# Side-chain substitutions in a minibinder against a MazG domain

This site mixes two kinds of chemistry. Charged side chains, mostly acidic, lie beside aromatic rings on a surface of helices and loops, so a binder has to cover nonpolar groups without stranding charges away from water. The target is the NTP pyrophosphohydrolase MazG putative catalytic core domain-containing protein from Corynebacterium, and the binder is a helical miniprotein of 66 residues. All structures and binding changes here are computational predictions, not observations.

Target sequence: MSIRESMQASVDEFIANLESYATGSYLRDNEKEFWEQPFDPEVLPELRGIVQDFLDSLDRLGGDPSMEAVNGVVNGFIERTEDFDEKNAGAVIEPEEENDLNLFIHRALEAGGISEEIISSCPQFE

Starting binder: SRRRRIEELIEKYILAMRLLAAHIEEEPGNARIVRLGRRFMKHQYRAFLRKLEAILTGNDPDDDDN

Here is the predicted structure of the unmutated complex.
């Protein structure tokens, strides 16, 4: 099973939580009177694409990739996500999302059979 | 007036924070409301600080002293 297939449910959950936050769907009617949209939920398909491209890039490395190749893919994902967040005034990816994404990276690398030595060498959000 | 605008800003902020905190307390086992409600409260605090700064520095376009 590919990394993309193994991790797709985690992608869906990550994006769904952000969509709920951006739309205020978790709020009661009397709370919605004070609601300010933190970011436009229409930016989320772009973020989903960035996350899914990361998983597809890991899959394209094939079996037994080098530490350098893995680190390059992970670093590229972090840079794209940070550039995306900067375009959105830093409103989409906060410390809670960074923690979620760091765990997500770890689990994706594990799903790909990447050794803990390589995983521990990879960059992280924050 | 500047004073009136600050008073309205504070009242709105306090009410929003009270409602969200009460909601979280009513559903302490609901991980979604706890996480998202707390994030919303942080957003409201940051918005409050920005609006207050704008009023205090005279950069608020809603300043009716002109």
């Amino acid at each position: 099973m590919s990394i993309r297939e193994s991790m797709q449910a985690s992608v869906d959950e990550f994006i769904a939580n952000l969509e709920s936050y951006a739309t205020g769907s978790y709020l009661r009617d009397n709370e919605k009177e004070f609601w300010e949209q933190p970011f436009d939920p229409e930016v989320l398909p772009e973020l989903r694409g960035i996350v899914q491209d990361f998983l597809d890039s890991l899959d394209r490395l094939g079996g037994d990739p080098s530490m350098e190749a893995v680190n390059g893919v992970v670093n590229g994902f972090i840079e794209r996500t940070e550039d995306f967040d900067e375009k959105n005034a830093g409103a989409v990816i906060e410390p809670e999302e960074e923690n979620d994404l760091n765990l997500f990276i770890h689990r994706a690398l594990e799903a790909g059979g990447i050794s803990e030595e390589i995983i521990s060498s990879c960059p992280q959000f924050e | 007036s500047r004073r009136r605008r600050i008073e309205e800003l504070i009242e709105k902020y306090i009410l929003a924070m009270r409602l969200l905190a009460a909601h979280i307390e009513e559903e302490p086992g609901n991980a979604r409301i706890v996480r998202l409600g707390r994030r919303f409260m942080k957003h409201q605090y940051r918005a409050f600080l920005r609006k207050l700064e704008a009023i205090l520095t005279g950069n608020d376009p809603d300043d009716d002293d002109n």

Each round modifies the baseline, meaning the best design so far, and is compared with it.

## Round 1: His23Arg

His23, in the binder's first helix, lies against target Arg28 and Glu31 and hydrogen-bonds to both. Substituting arginine is predicted to impair binding. The variant cannot be placed reliably, so crowding or repulsion near Arg28 is only a guess.

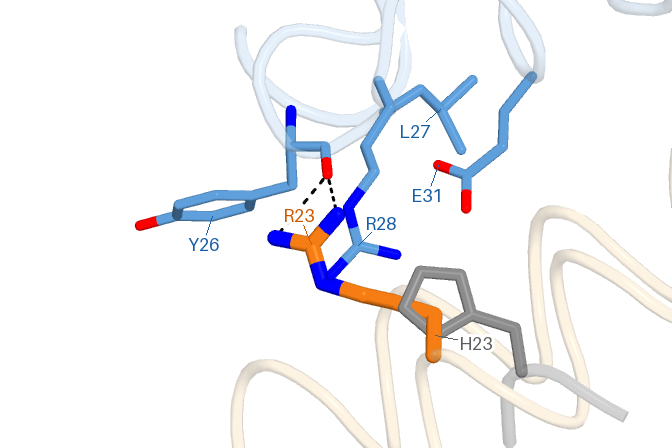
His23Arg near target Arg28 and Glu31, with the old side chain in gray, the new one in orange and target residues in blue. In every panel, a dashed line is a polar contact in that particular model; the text counts only contacts that most of the models share.

## Round 2: Lys12His

Histidine replaces Lys12, a first-helix residue resting on target Phe34. Predicted affinity is essentially unchanged, and the baseline stays. Histidine meets the same ring, suggesting that either side chain can supply this packing.

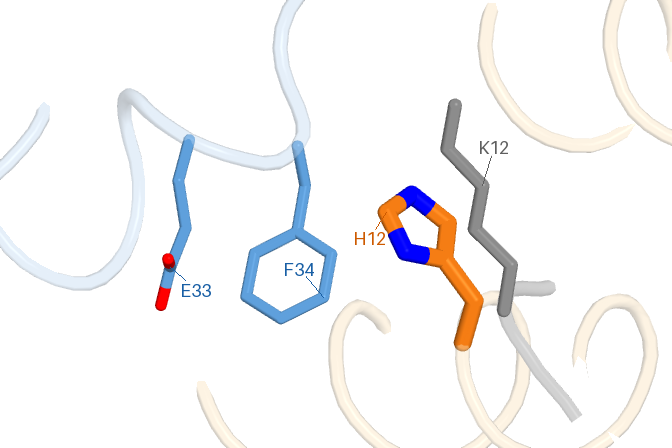
Lys12His beside target Glu33 and Phe34.

## Round 3: His23Trp and Ile33Phe

Tryptophan replaces the histidine bonded to target Arg28 and Glu31, while phenylalanine replaces Ile33, which grazes target Tyr26 from the second helix. The pair comes out far behind in the prediction. No dependable binding geometry emerges, and either larger ring could be responsible.

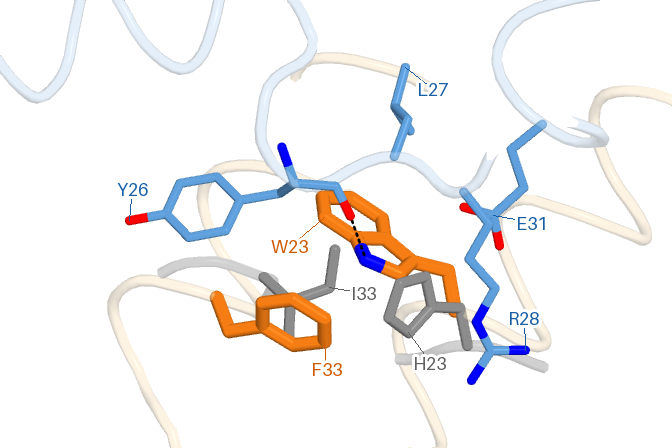
His23Trp and Ile33Phe with target Tyr26, Leu27, Arg28 and Glu31.

## Round 4: His23Trp

The same tryptophan now appears alone, in place of the histidine contacting target Arg28 and Glu31. Predicted affinity falls sharply, and placement is again uncertain. His23Trp is therefore enough for a large loss, possibly because the indole is too broad for this spot.

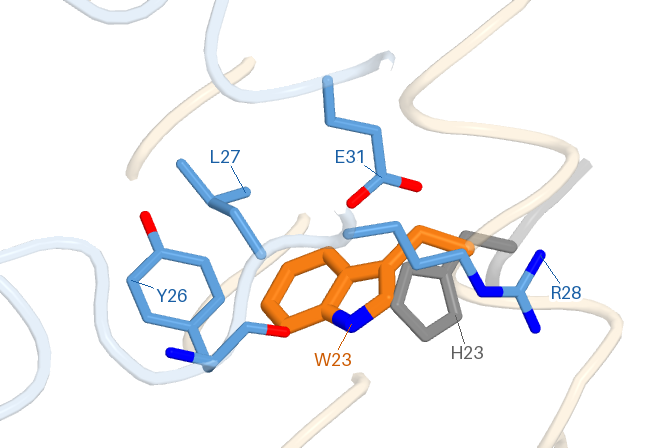
His23Trp laid onto the earlier design's pose, near target Tyr26, Leu27, Arg28 and Glu31.

## Round 5: Arg39Lys

Arg39, in the second helix, forms salt bridges with target Glu94 and Glu97, contacts Tyr21 and hydrogen-bonds to the backbone of Ala91 and Val92. Lysine is predicted to improve binding and enters the baseline.

It keeps both bridges and packs against target Tyr21 and Glu96, giving up the bonds to Ala91 and Val92. Binder Leu20 gains contact with target Leu27, while binder Arg46 loses its bridge to Glu94. The smaller charged group may fit this acidic cluster more easily.

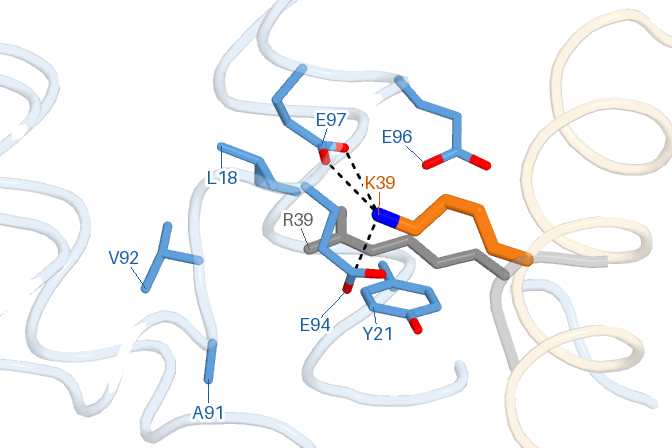
Arg39Lys among target Tyr21, Ala91, Val92, Glu94, Glu96 and Glu97.

## Round 6: Gly37Ser and His43Arg

In the baseline's second helix, Gly37 and His43 only brush target Tyr26 and Tyr21, respectively. The predicted effect of serine and arginine there is negative. Ser37 stays peripheral and Arg43 reaches target Pro38, but other contacts disappear, including binder Glu27's bridge to target Arg28. Neither substitution can be blamed separately.

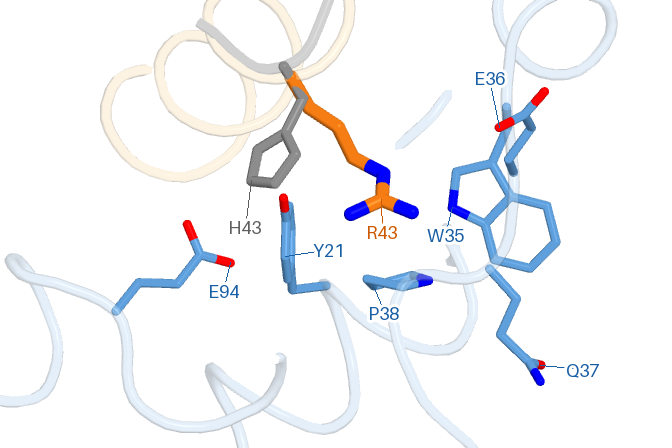
His43Arg with target Tyr21, Trp35, Glu36 and Pro38.

## Round 7: Arg35Ser

Arg35, in the second helix, runs along target Glu96 and pairs with Glu97 and Asp100. Serine here is predicted to destabilize the complex. It holds no lasting contact, and binder Lys39 also loses its bridge to target Glu94. Engaging these carboxylates probably takes both length and positive charge.

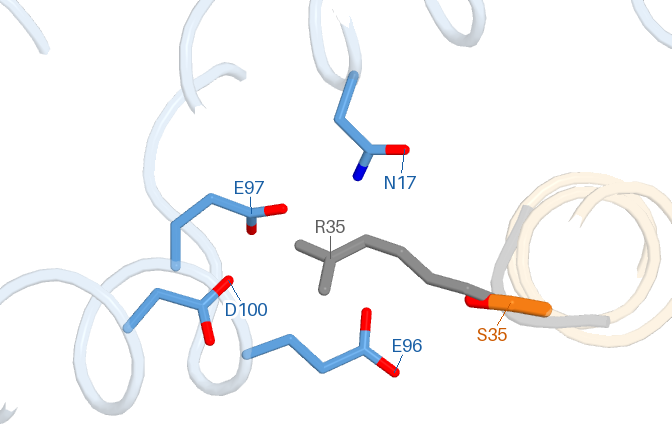
Arg35Ser with target Asn17, Glu96, Glu97 and Asp100.

## Round 8: Glu26Gly and Arg35Leu

Glycine replaces first-helix Glu26, the salt-bridge partner of target Arg28, and leucine replaces Arg35, the partner of target Glu97 and Asp100. Predicted affinity falls steeply. Leu35 still touches target Glu96, but both positions lose their bridges. Lost charge pairing is a likely cause, and glycine may also loosen the helix.

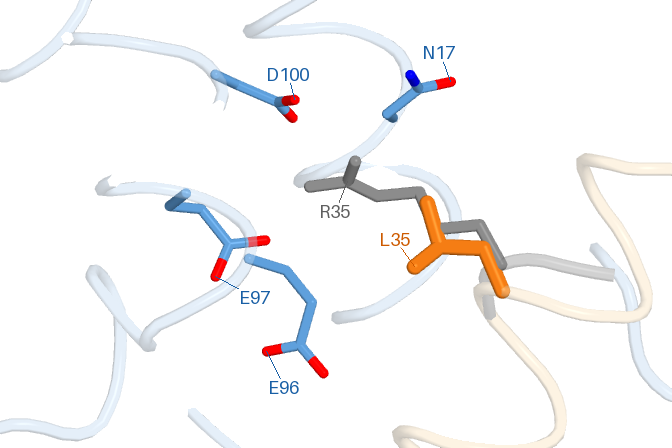
Arg35Leu near target Glu96, Glu97 and Asp100.

## Round 9: Glu27Leu

Glu27, in the binder's loop, also pairs with target Arg28. Leucine is predicted to impair binding severely. It finds no stable partner, and binder Leu20, Ile33 and Leu36 lose packing contacts. The damage may thus reflect a disturbed fit of both helices as well as the missing charge.

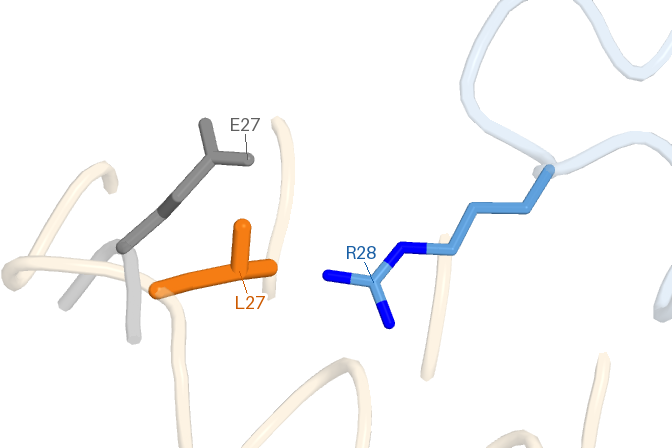
Glu27Leu beside target Arg28.

## Round 10: Glu26Lys

This substitution reverses the charge of binder Glu26, which bridges to target Arg28. The variant comes out behind in the prediction. Lysine sits close to the arginine, presumably turning attraction into repulsion.

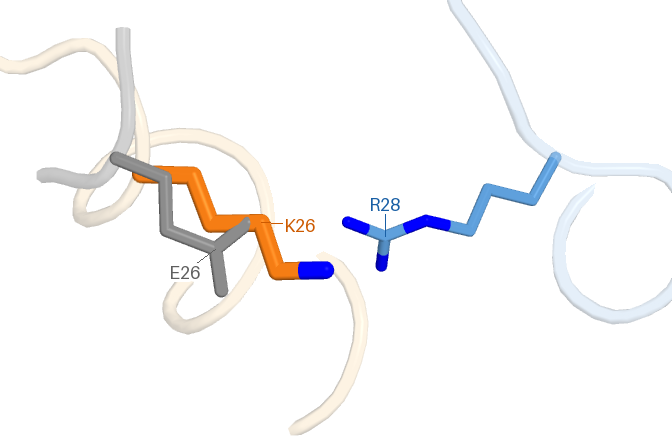
Glu26Lys beside target Arg28.

## Round 11: Glu26Tyr and Phe40Trp

Tyrosine replaces the Glu26 paired with target Arg28, and tryptophan replaces second-helix Phe40, which nestles against target Leu27, Phe34 and Trp35. The predicted effect is negative. The new tyrosine only skims Arg28, which also loses its bridge to binder Glu27. Trp40 packs against target Tyr21, Tyr26 and Leu27 and bonds to the Tyr21 backbone. The lost bridges may outweigh these contacts, though the substitutions are not separated.

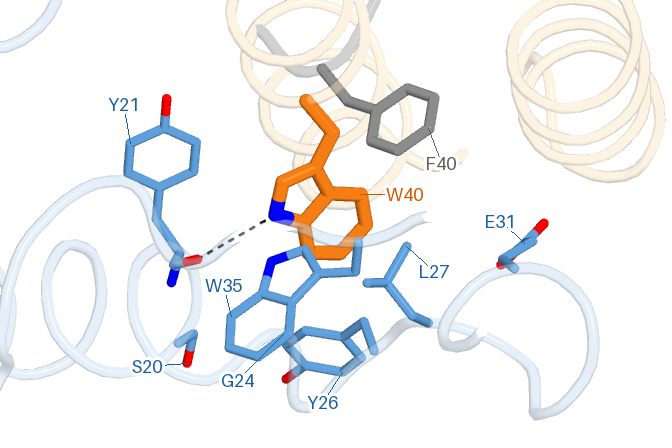
Phe40Trp among target Tyr21, Tyr26, Leu27 and Trp35.

## Round 12: Gln44Leu

Gln44, in the second helix, hydrogen-bonds to the backbone of target Phe34. Leucine is predicted to stabilize the complex and is carried forward.

The hydrogen bond gives way to packing against target Glu36, which binder His43 now touches too. Binder Arg46 regains target Glu94, while binder Glu27 loses its bridge to target Arg28. Leucine favors helices and can cover a glutamate's methylene groups, which may be worth more than the old bond.

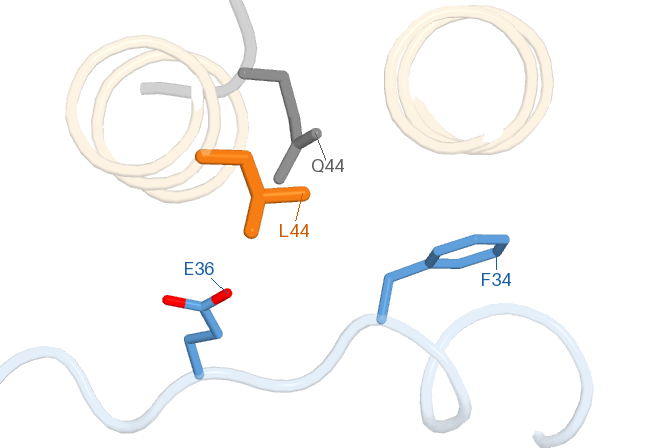
Gln44Leu with target Phe34 and Glu36.

## Round 13: His23Arg

Arginine is tried on the baseline carrying Lys39 and Leu44, where His23 still bonds to target Arg28 and Glu31. Predicted affinity falls by a wide margin. Arg23 bridges to Glu31 and bonds to the backbone of target Tyr26, but its charge lies near Arg28, which may offset those gains.

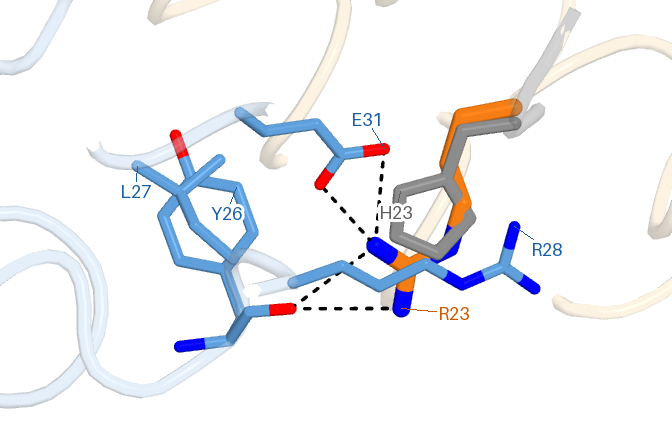
His23Arg with target Tyr26, Leu27, Arg28 and Glu31.

## Round 14: Gly37Val and Lys51Arg

Valine replaces Gly37, at the fringe of target Tyr26, and arginine replaces Lys51, which pairs with target Glu36 farther along the second helix. The design comes out ahead in the prediction and becomes the baseline.

Both positions keep much the same contacts, and binder Arg32 gains a hydrogen bond to target Asn17. The contacts explain little. Replacing glycine might stiffen the helix, or arginine might pair more favorably, but neither is tested alone.

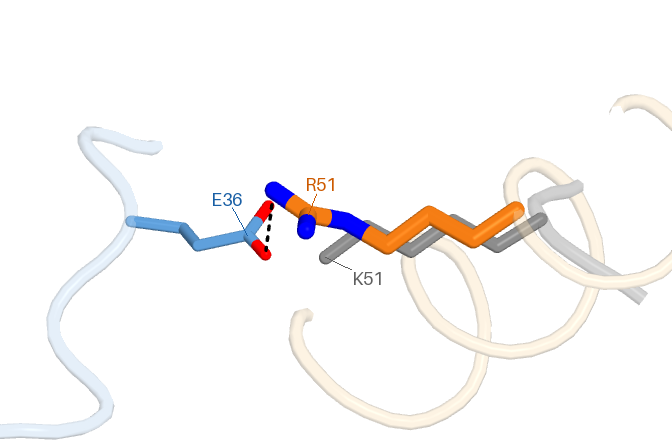
Lys51Arg beside target Glu36.

## Round 15: Ala16Tyr and Arg35Asn

First-helix Ala16, which sits against target Phe34, becomes tyrosine, and Arg35, bridging to target Glu97 and Asp100, becomes asparagine. Together they are predicted to destabilize the complex greatly. Asn35 has no persistent partner, and although Tyr16 touches Phe34, binder Lys12 and Leu15 no longer do. Lost charge and crowding could both contribute.

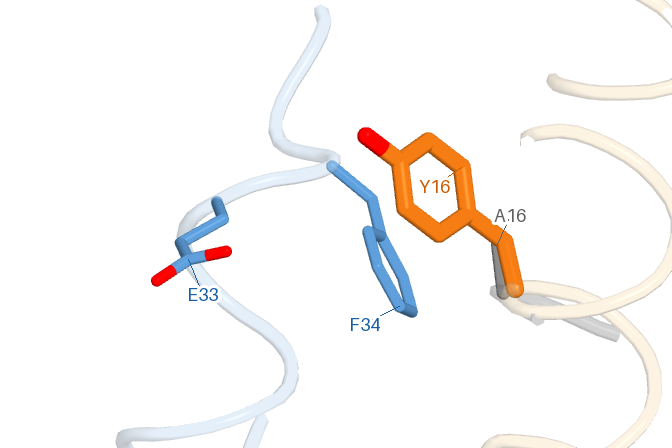
Ala16Tyr with target Glu33 and Phe34.

## Round 16: Glu26Asp and Leu36Ile

Aspartate replaces Glu26, the partner of target Arg28, and isoleucine replaces second-helix Leu36, which leans on target Tyr21 and Tyr26. The predicted effect is strongly negative. The modelled complex is too uncertain to interpret, although shorter reach at position 26 or branching near the backbone at position 36 could spoil the fit.

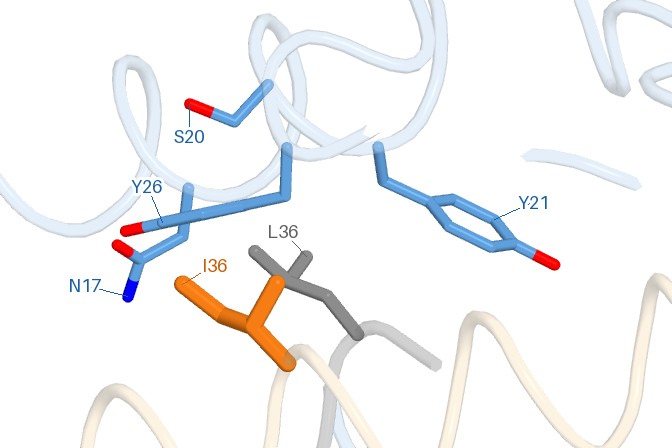
Leu36Ile with target Asn17, Ser20, Tyr21 and Tyr26.

## Round 17: His23Arg

With Val37 and Arg51 in the baseline, His23 touches target Arg28 and Glu31 but hydrogen-bonds only to Glu31. Arginine now leaves predicted affinity about level, and histidine is retained. Arg23 makes the same contacts as in round 13, so they do not explain the milder result. Its cost apparently depends on the rest of the binder.

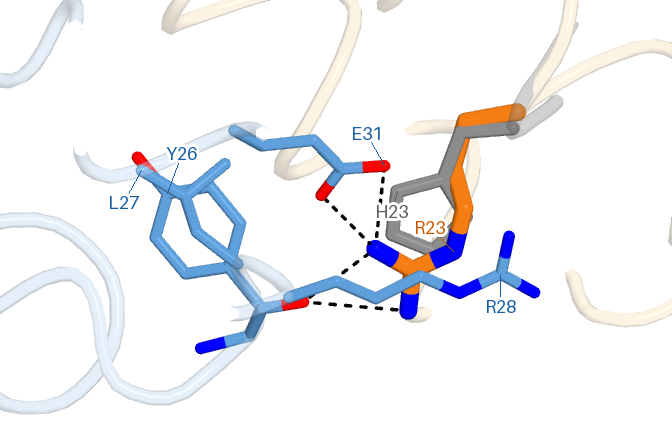
His23Arg near target Tyr26, Leu27, Arg28 and Glu31.

## Round 18: Ala16Trp and Phe40Trp

Tryptophans replace Ala16, which touches target Phe34, and Phe40, now against target Tyr26, Leu27 and Trp35. This design comes out far behind in the prediction. Trp16 adds contacts with target Asn30 and Glu31, and Trp40 with target Tyr21 and Gly24, but binder Leu15 and Leu19 lose Phe34. One or both rings may displace neighbors that already fit well.

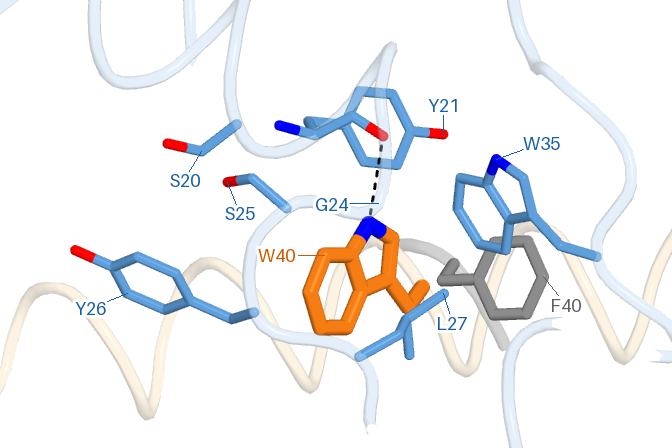
Phe40Trp among target Tyr21, Gly24, Tyr26, Leu27 and Trp35.

## The final design: Gly37Val, Arg39Lys, Gln44Leu and Lys51Arg

The best design is the one from round 14. It is predicted to bind far better than the starting binder, with a confidently modelled interface.

Final sequence: SRRRRIEELIEKYILAMRLLAAHIEEEPGNARIVRLVRKFMKHLYRAFLRRLEAILTGNDPDDDDN

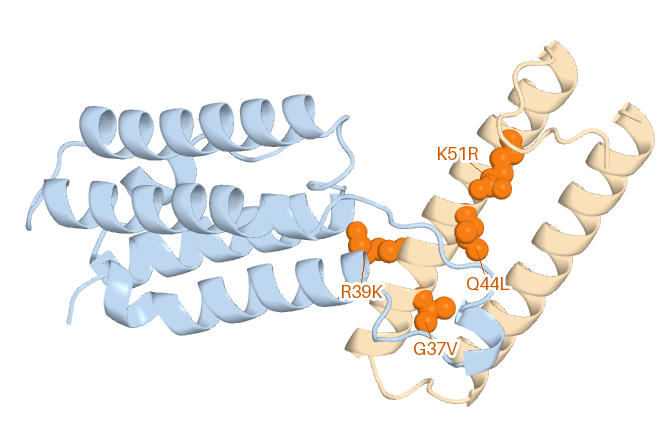
The whole final complex, with the target in pale blue, the binder in pale orange and side chains that differ from the start as orange spheres.

## What this target wants from a binder

The predictions favor long, positive side chains facing the target's Glu94, Glu96, Glu97 and Asp100. On the binder, that means arginine at 35 and lysine in preference to arginine at 39, supported by Lys42 and Arg46. Target Glu36 is best met by packing from binder His43 and Leu44 and a salt bridge from position 51, where arginine is favored jointly with Val37.

Near target Arg28, the predictions favor histidine at binder position 23 and glutamates at 26 and 27, even though Glu27 makes no salt bridge in the final model. The target's aromatic surface is covered by existing packing: binder Lys12, Leu15, Ala16 and Leu19 surround Phe34, while binder Ile33, Leu36 and Phe40 cover the patch around Tyr26.

The predictions argue against tryptophan at 23, a positive charge at 26, leucine at 27 and removing the charge at 35. Arginine at 23 is neutral at best. Large rings at 16 and tryptophan at 40 also warrant caution, although they appear only in paired substitutions: touching more of the target does not by itself raise predicted affinity.